User: How can a small helical binder suit a surface that mixes greasy side chains with charges of both signs? The target is a DUF2017 family protein from Microbacterium.

Target sequence: MTAPLILTVATIEGAQLLRIVDDVLALIAEPDPNDPAIARLTPNPYPDDEGAAAAFAAATRDDVTDRRVLDARTVRSALSAFDPEAPFTPEQARELREVTIQRSDIDSWLRTLTAIRLVIATRLGLTVEEPVASGEAMAVYDWLGYRLELLIESADDIGA

Starting minibinder, 94 residues: MSEREEESEEFKEKLRKLIELLKKRGPKSLSAVITVMELFFQGIDLLSDEVADEIFEEIIDIFEEVIESDKEDAFIIEDFELIVRWYERKRRRR

The two are predicted to dock like this:
Amino acid sequence: MTAPLILTVATIEGAQLLRIVDDVLALIAEPDPNDPAIARLTPNPYPDDEGAAAAFAAATRDDVTDRRVLDARTVRSALSAFDPEAPFTPEQARELREVTIQRSDIDSWLRTLTAIRLVIATRLGLTVEEPVASGEAMAVYDWLGYRLELLIESADDIGA
Amino acid sequence: MSEREEESEEFKEKLRKLIELLKKRGPKSLSAVITVMELFFQGIDLLSDEVADEIFEEIIDIFEEVIESDKEDAFIIEDFELIVRWYERKRRRR
Repeated sequence: MTAPLILTVATIEGAQLLRIVDDVLALIAEPDPNDPAIARLTPNPYPDDEGAAAAFAAATRDDVTDRRVLDARTVRSALSAFDPEAPFTPEQARELREVTIQRSDIDSWLRTLTAIRLVIATRLGLTVEEPVASGEAMAVYDWLGYRLELLIESADDIGA
Repeated sequence: MSEREEESEEFKEKLRKLIELLKKRGPKSLSAVITVMELFFQGIDLLSDEVADEIFEEIIDIFEEVIESDKEDAFIIEDFELIVRWYERKRRRR
């Protein structure tokens, strides 16, 4: 028997994360070919070599996409108590809530949060020369990085 | 051959083909190596510890080669390193 992890977040943080997870699920389900984030989630690493591109896509495309959906649904299920559309008073928004993460789901969380950060970084245009931006999206990107670090640290401590 | 053993062999063969492709044609971007690492991580429980360690080391060797030549995606290396840390912790517990 293994103890689950507890993620403590403000109500507004949980609602925002749930909204982001739903956005990623929608993105995968109805991909916009002009969205560079889709290119990052389902890469074509050999644009100048049609044979290698086809071989890579054949080996990865369905498995990676199907797994991202399953992983995101697992994360979404853990967040189901939040309401992404609810208005909040400032006091309600700051109220702390506990999210239970089963140990068997940790890998799904790691892959989902990493995929979200990749989408945000792509849309912000982050590069080696411009590794930081300002604004709300950058704050979300940094917050997710912090949560990833805490998740791994927590899993290490309890032997996950 | 059981269904579990058949699934394991199919997954191994897929990974070997992807690694061979990366080695032979050279990875053109960090995203290719990351995708293969993510696929490996998705199915790691289908692999024996010995096979998983072998494949992991092959992927890491390719990753190190790519990061020396493709610096444009360096900011996502932080997330990749978190996954590597998680894998290394997982294998030390076995």

Advisor: It has to cover nonpolar surface without burying charges that lack a partner. Every structure and binding outcome here is a prediction from a modelled interface, not a measurement. Residues are the binder's unless assigned to the target.

User: Is binding enhanced by K28Q?

Advisor: Yes, it is predicted to be enhanced. In the loop after helix 1, K28 has no lasting contact, while glutamine grazes target P43 and N44. So light a touch hardly explains the gain. This candidate becomes the working design, the basis for further mutations.

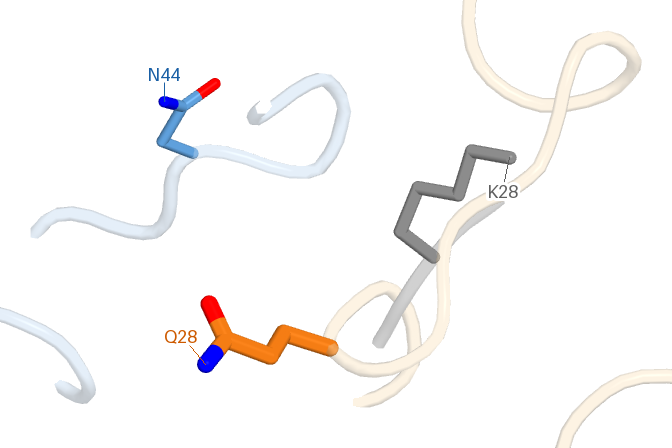
K28Q near target N44, with the old binder laid onto the new pose, the old side chain gray, the new orange and target residues blue. Here and below, any dashes link polar atoms that lie close in one sampled model; the text goes by what most predictions agree on, which may be fewer bonds.

User: Would A32D, E72A, I76R and R93K make a stronger or weaker candidate?

Advisor: Far weaker, by prediction, with no reliable placement on the target. Previously A32 rests against target P45 and F56, and I76 against target L118. Charges may suit those nonpolar spots poorly, but no mutation is isolated. The working design stays.

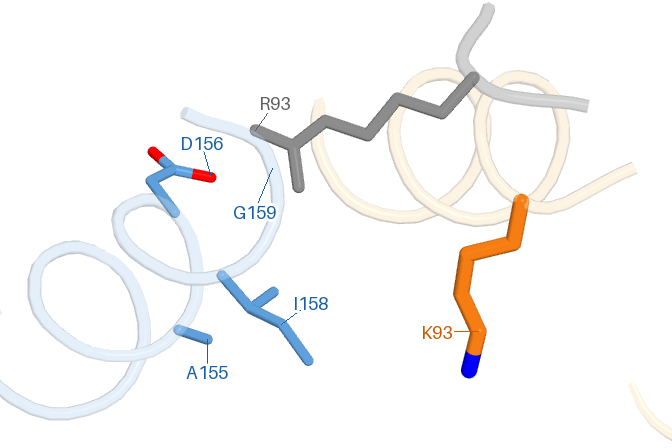
R93K near target A155, D156, I158 and G159, with the candidate laid onto the earlier pose.

User: How do I76T, D79A and R89V affect recognition of the target?

Advisor: Predicted recognition improves. On helix 4, T76 trades packing against target L118 for a hydrogen bond to target R40. A79 and V89 give up salt bridges to target R117 and D156, though valine still touches the latter. Those bridges may not repay the cost of stripping water from their charges. All three mutations carry forward.

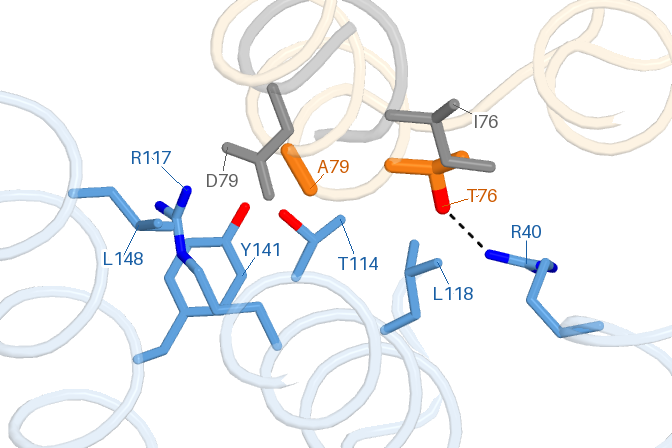
D79A and I76T among target R40, T114, R117 and L118.

User: Characterise the effect of L21R, I83S, Y87D and V89H.

Advisor: Very unfavourable: predicted binding suffers greatly, and no dependable pose emerges. In the working design, L21 nestles among target Y46, A52, A55 and F56, while I83 meets target L110, R111 and T114. Losing this hydrophobic packing is a plausible cause. None is kept.

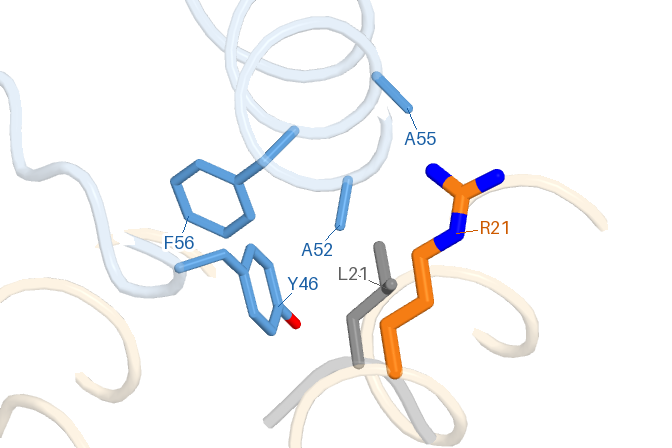
L21R beside target Y46, A52, A55 and F56.

User: What consequence do R85K and R93H have?

Advisor: Essentially none; computed binding is unchanged. K85 leans on target I152, and H93 hydrogen-bonds to target D156 where arginine forms a salt bridge. R92 picks up that bridge, perhaps compensating. The working design stays.

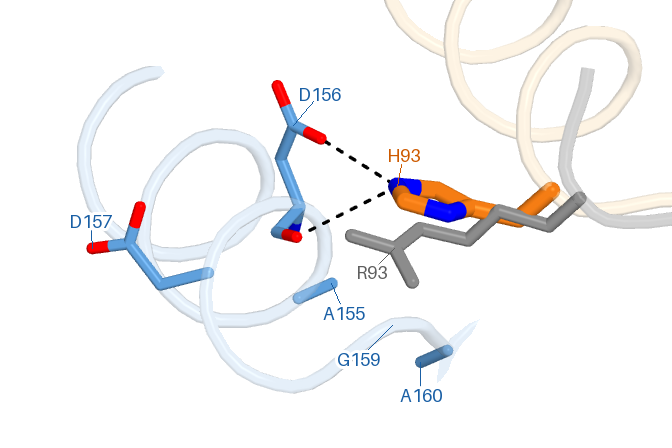
R93H near target D156, G159 and A160.

User: Would S29N, Q42I, F75Y and L82I hurt how the binder sticks?

Advisor: No, no real effect is expected. I42 adds contact with target V64, but I82 keeps only target L148 from leucine's broader patch. Y75 still meets target A121 and Y141, and N29 remains peripheral. None carries forward.

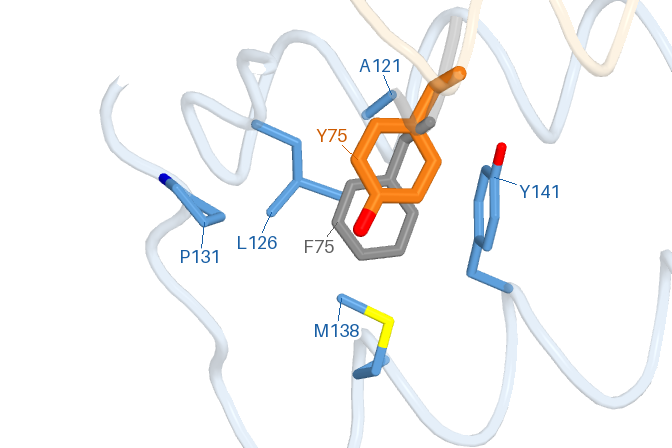
F75Y among target A121, L126, M138 and Y141.

User: Is binding enhanced by L18R with A79S?

Advisor: No, it is predicted to be diminished. On helix 1, L18 sits against target F56, A59 and T60, which arginine only skims. S79 gains hydrogen bonds to target R117 and Y141, yet the pair is dropped. Lost nonpolar packing may be responsible.

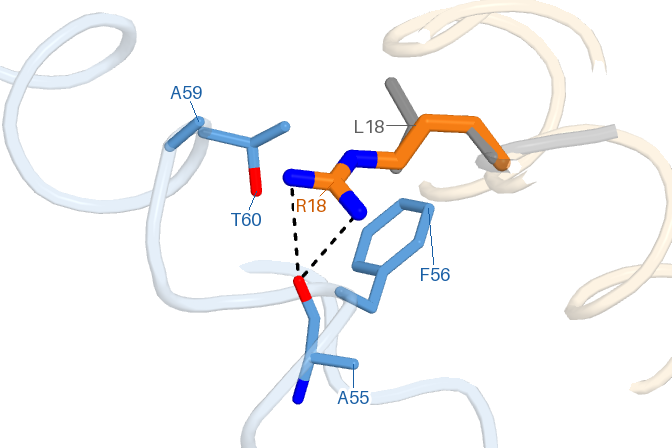
L18R beside target A55, F56, A59 and T60.

User: Would E78D, L82Y, K90Y and R93N bind more strongly or more weakly?

Advisor: More weakly, the prediction suggests. D78 keeps the bridge to target R117 but, being shorter, loses target Y141. Y90 and N93 forfeit bridges to target D107 and D156. Y82 adds a hydrogen bond to the backbone of target G145, apparently too little to compensate. The working design stands.

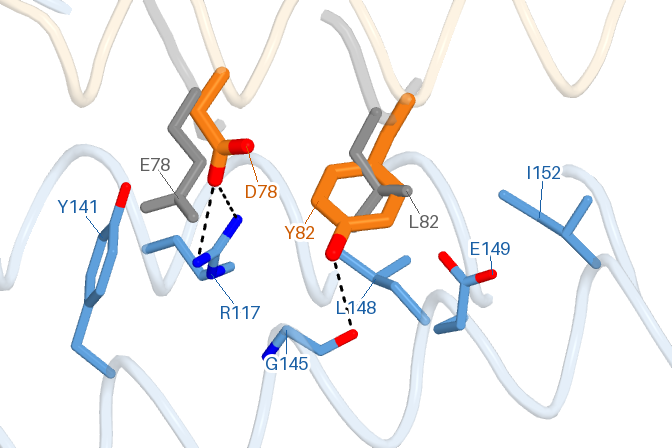
L82Y and E78D near target R117, Y141, G145 and L148.

User: Help me understand how S31A and F75P affect recognition.

Advisor: Modelled recognition looks essentially the same. A31 still touches target P43 but lacks the hydroxyl that bonds to the backbone of target R40. P75 keeps target A121 and exchanges target M138 and Y141 for L126. A new bridge from E38 to target R68 may offset the losses. Neither mutation is kept.

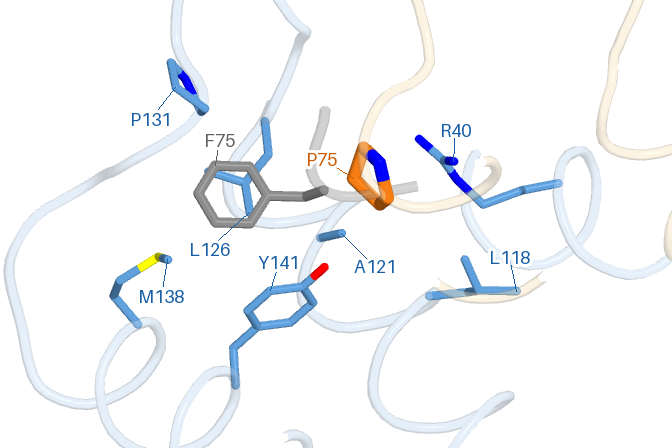
F75P among target A121, L126, M138 and Y141.

User: Characterise the effect of A32S.

Advisor: Unfavourable: predicted binding suffers. Both side chains fit against target P45 and F56 from helix 2, while neighbouring S31 loses its hydrogen bond to target R40. A hydroxyl probably pays to shed water beside these nonpolar rings. Alanine stays.

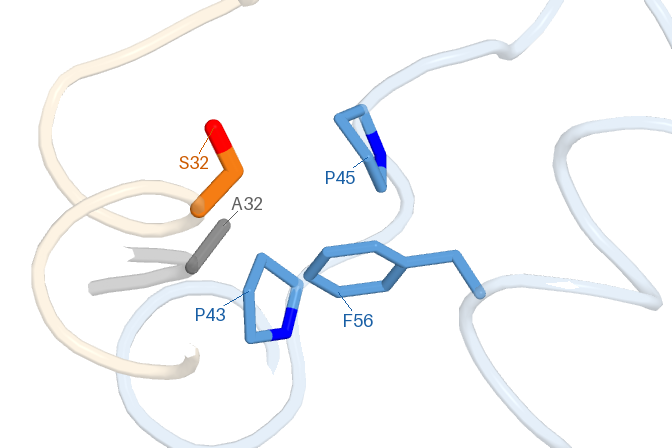
A32S beside target P43, P45 and F56.

User: What consequence do S31Q, A32G and E38M have?

Advisor: Computed binding becomes much weaker. Without a methyl group, G32 scarcely reaches target P45 and F56. Q31 loses the hydrogen bond to target R40, and M38 the salt bridge to target R67. This fits a preference for alanine at 32, though any of the three could contribute. All are dropped.

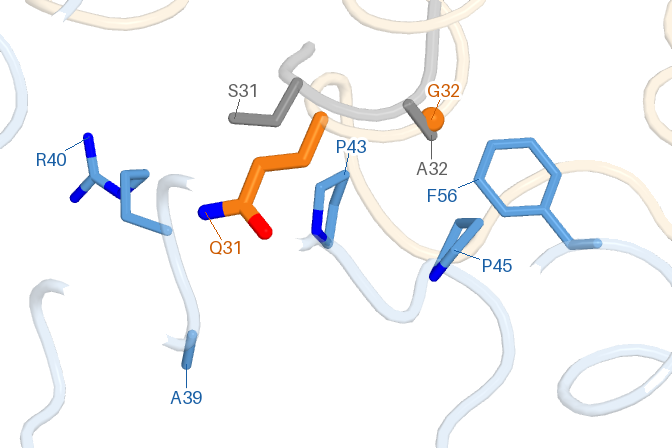
S31Q and A32G near target R40, P43, P45 and F56.

User: Would R85Y, Y87E and K90L hurt binding?

Advisor: Yes, they are predicted to hurt badly. Y85 gains packing against target L110 and I152, but E87 loses a slight touch on target R111 and L90 loses the bridge to target D107. The whole binder also shifts, which obscures any single cause. The working design stays.

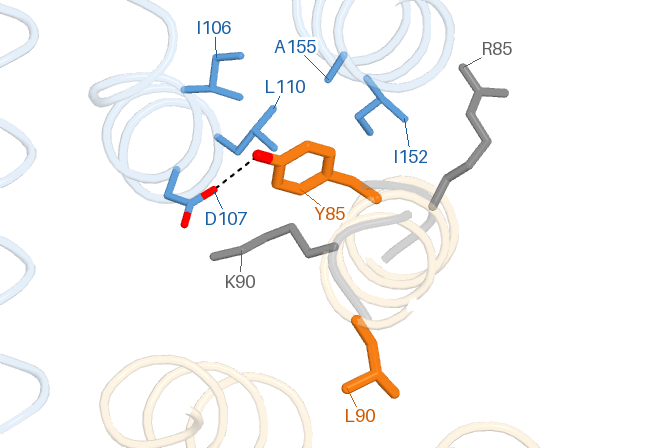
R85Y and K90L near target D107, L110 and I152, with the old binder laid onto the new pose.

User: Is binding enhanced by L22F, R25K, F41S and R93H?

Advisor: Yes, enhancement is predicted. F22 swaps a backbone hydrogen bond to target Y46 for packing against target F56. Unlike the disengaged R25, K25 lies against target Y46 and A52 and pairs with target D49. S41 replaces a ring lacking stable contact, and H93 again hydrogen-bonds to target D156. Better coverage of the aromatic patch may explain the gain. All four join the working design.

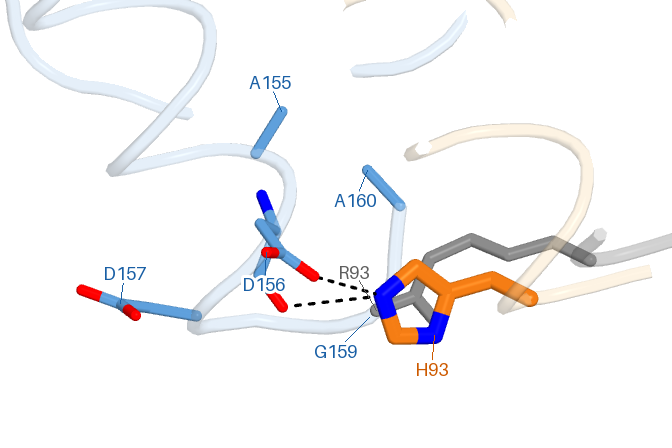
R93H beside target A155, D156, G159 and A160.

User: Would F75L, E78V and I83T make a stronger or weaker candidate?

Advisor: Neither; it seems equivalent in the model. L75 reproduces phenylalanine's contacts. V78 gives up polar bonds to target R117 and Y141, and T83 loosens against target T114. The contacts do not explain why this costs so little. None is kept.

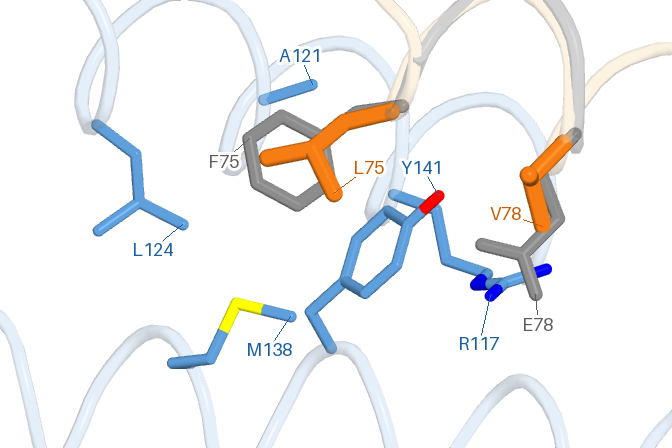
F75L and E78V among target R117, A121, M138 and Y141.

User: What do V36A and K90V do to recognition?

Advisor: Predicted recognition is about the same. A36 no longer reaches target F56, and V90 cannot pair with target D107, so both contacts appear dispensable here. The working design is unchanged.

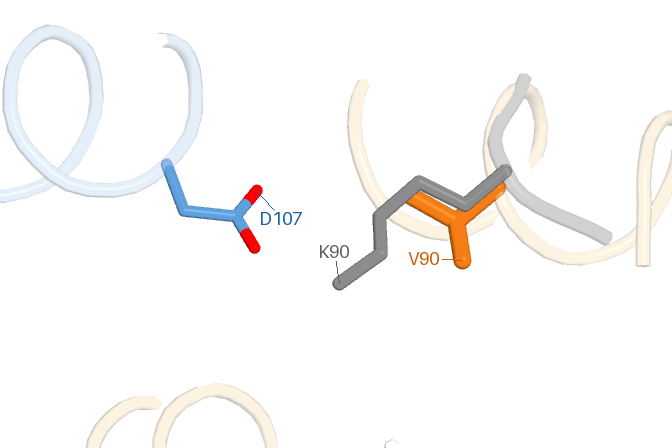
K90V near target D107.

User: Characterise the effect of I34H with W86R.

Advisor: Favourable: predicted binding improves. W86 covers target I106, L110, I152 and A155 and hydrogen-bonds to target D107. Arginine keeps target L110, forms a salt bridge with target D107 and bonds to the backbone of target A160. H34 loosens isoleucine's contact with target L118. A long cation plausibly suits this acidic edge, though the mutations are not separated. Both carry forward.

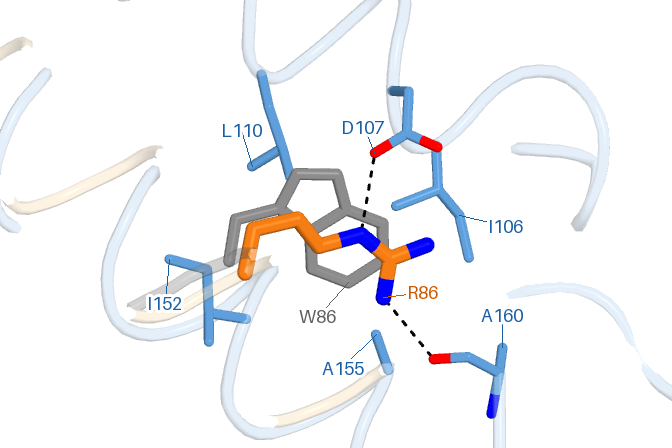
W86R among target I106, D107, L110 and A160.

User: What consequence do G26P and R85K have?

Advisor: None of note; modelled binding is unchanged. In the loop, P26 loses the backbone hydrogen bond to target Y46, but K25 supplies one. K85 preserves the bridge to target E149. Neither is kept.

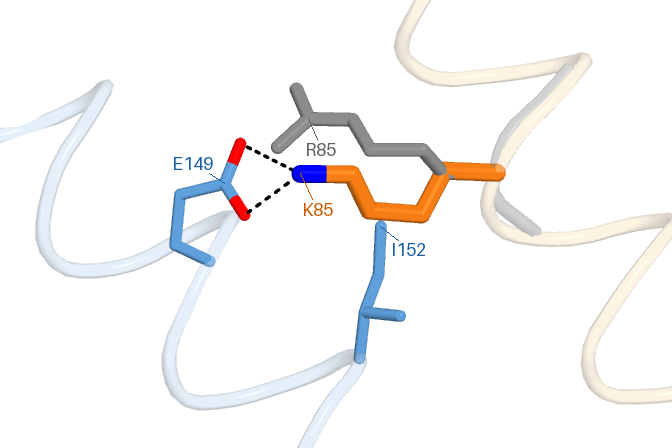
R85K beside target E149 and I152.

User: Which design is best overall?

Advisor: The one carrying L22F, R25K, K28Q, I34H, F41S, I76T, D79A, W86R, R89V and R93H, which is predicted to bind far better than the start, with a confidently modelled interface.

Final sequence: MSEREEESEEFKEKLRKLIELFKKKGPQSLSAVHTVMELFSQGIDLLSDEVADEIFEEIIDIFEEVIESDKEDAFTIEAFELIVRRYEVKRRHR

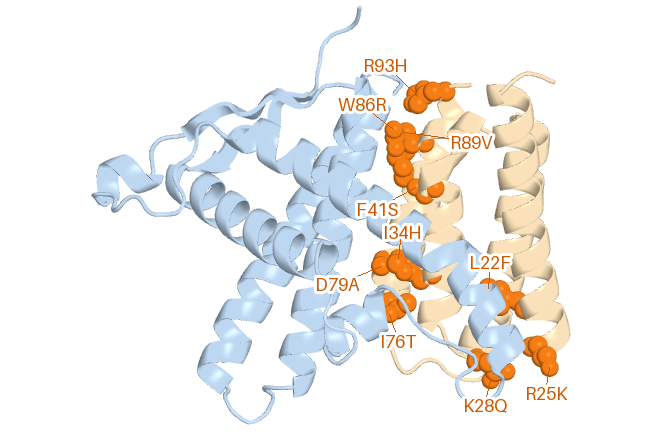
The whole final complex, with the target pale blue, the binder pale orange and side chains that differ from the start as orange spheres.

User: What does this target want from a binder?

Advisor: The predictions favour nonpolar cover around target P45, Y46 and F56, supplied by L18, L21, F22 and A32 alongside T35, with K25 pairing with target D49 at the rim. Alanine at 32 has the most direct support, since serine alone lowers predicted binding.

Along helix 4, they favour hydrophobic side chains at 75 and 82, small uncharged ones at 76 and 79, and hydrogen-bond donors near the target's acids: R86 at target D107 and H93 at target D156. Not every salt bridge seems needed, as those from E78 and K90 can go with little computed change.

They disfavour charges at 18, 21 and 32, serine or glycine at 32, and the combination of R85Y, Y87E and K90L. Most of these preferences are inferred from mutations made together.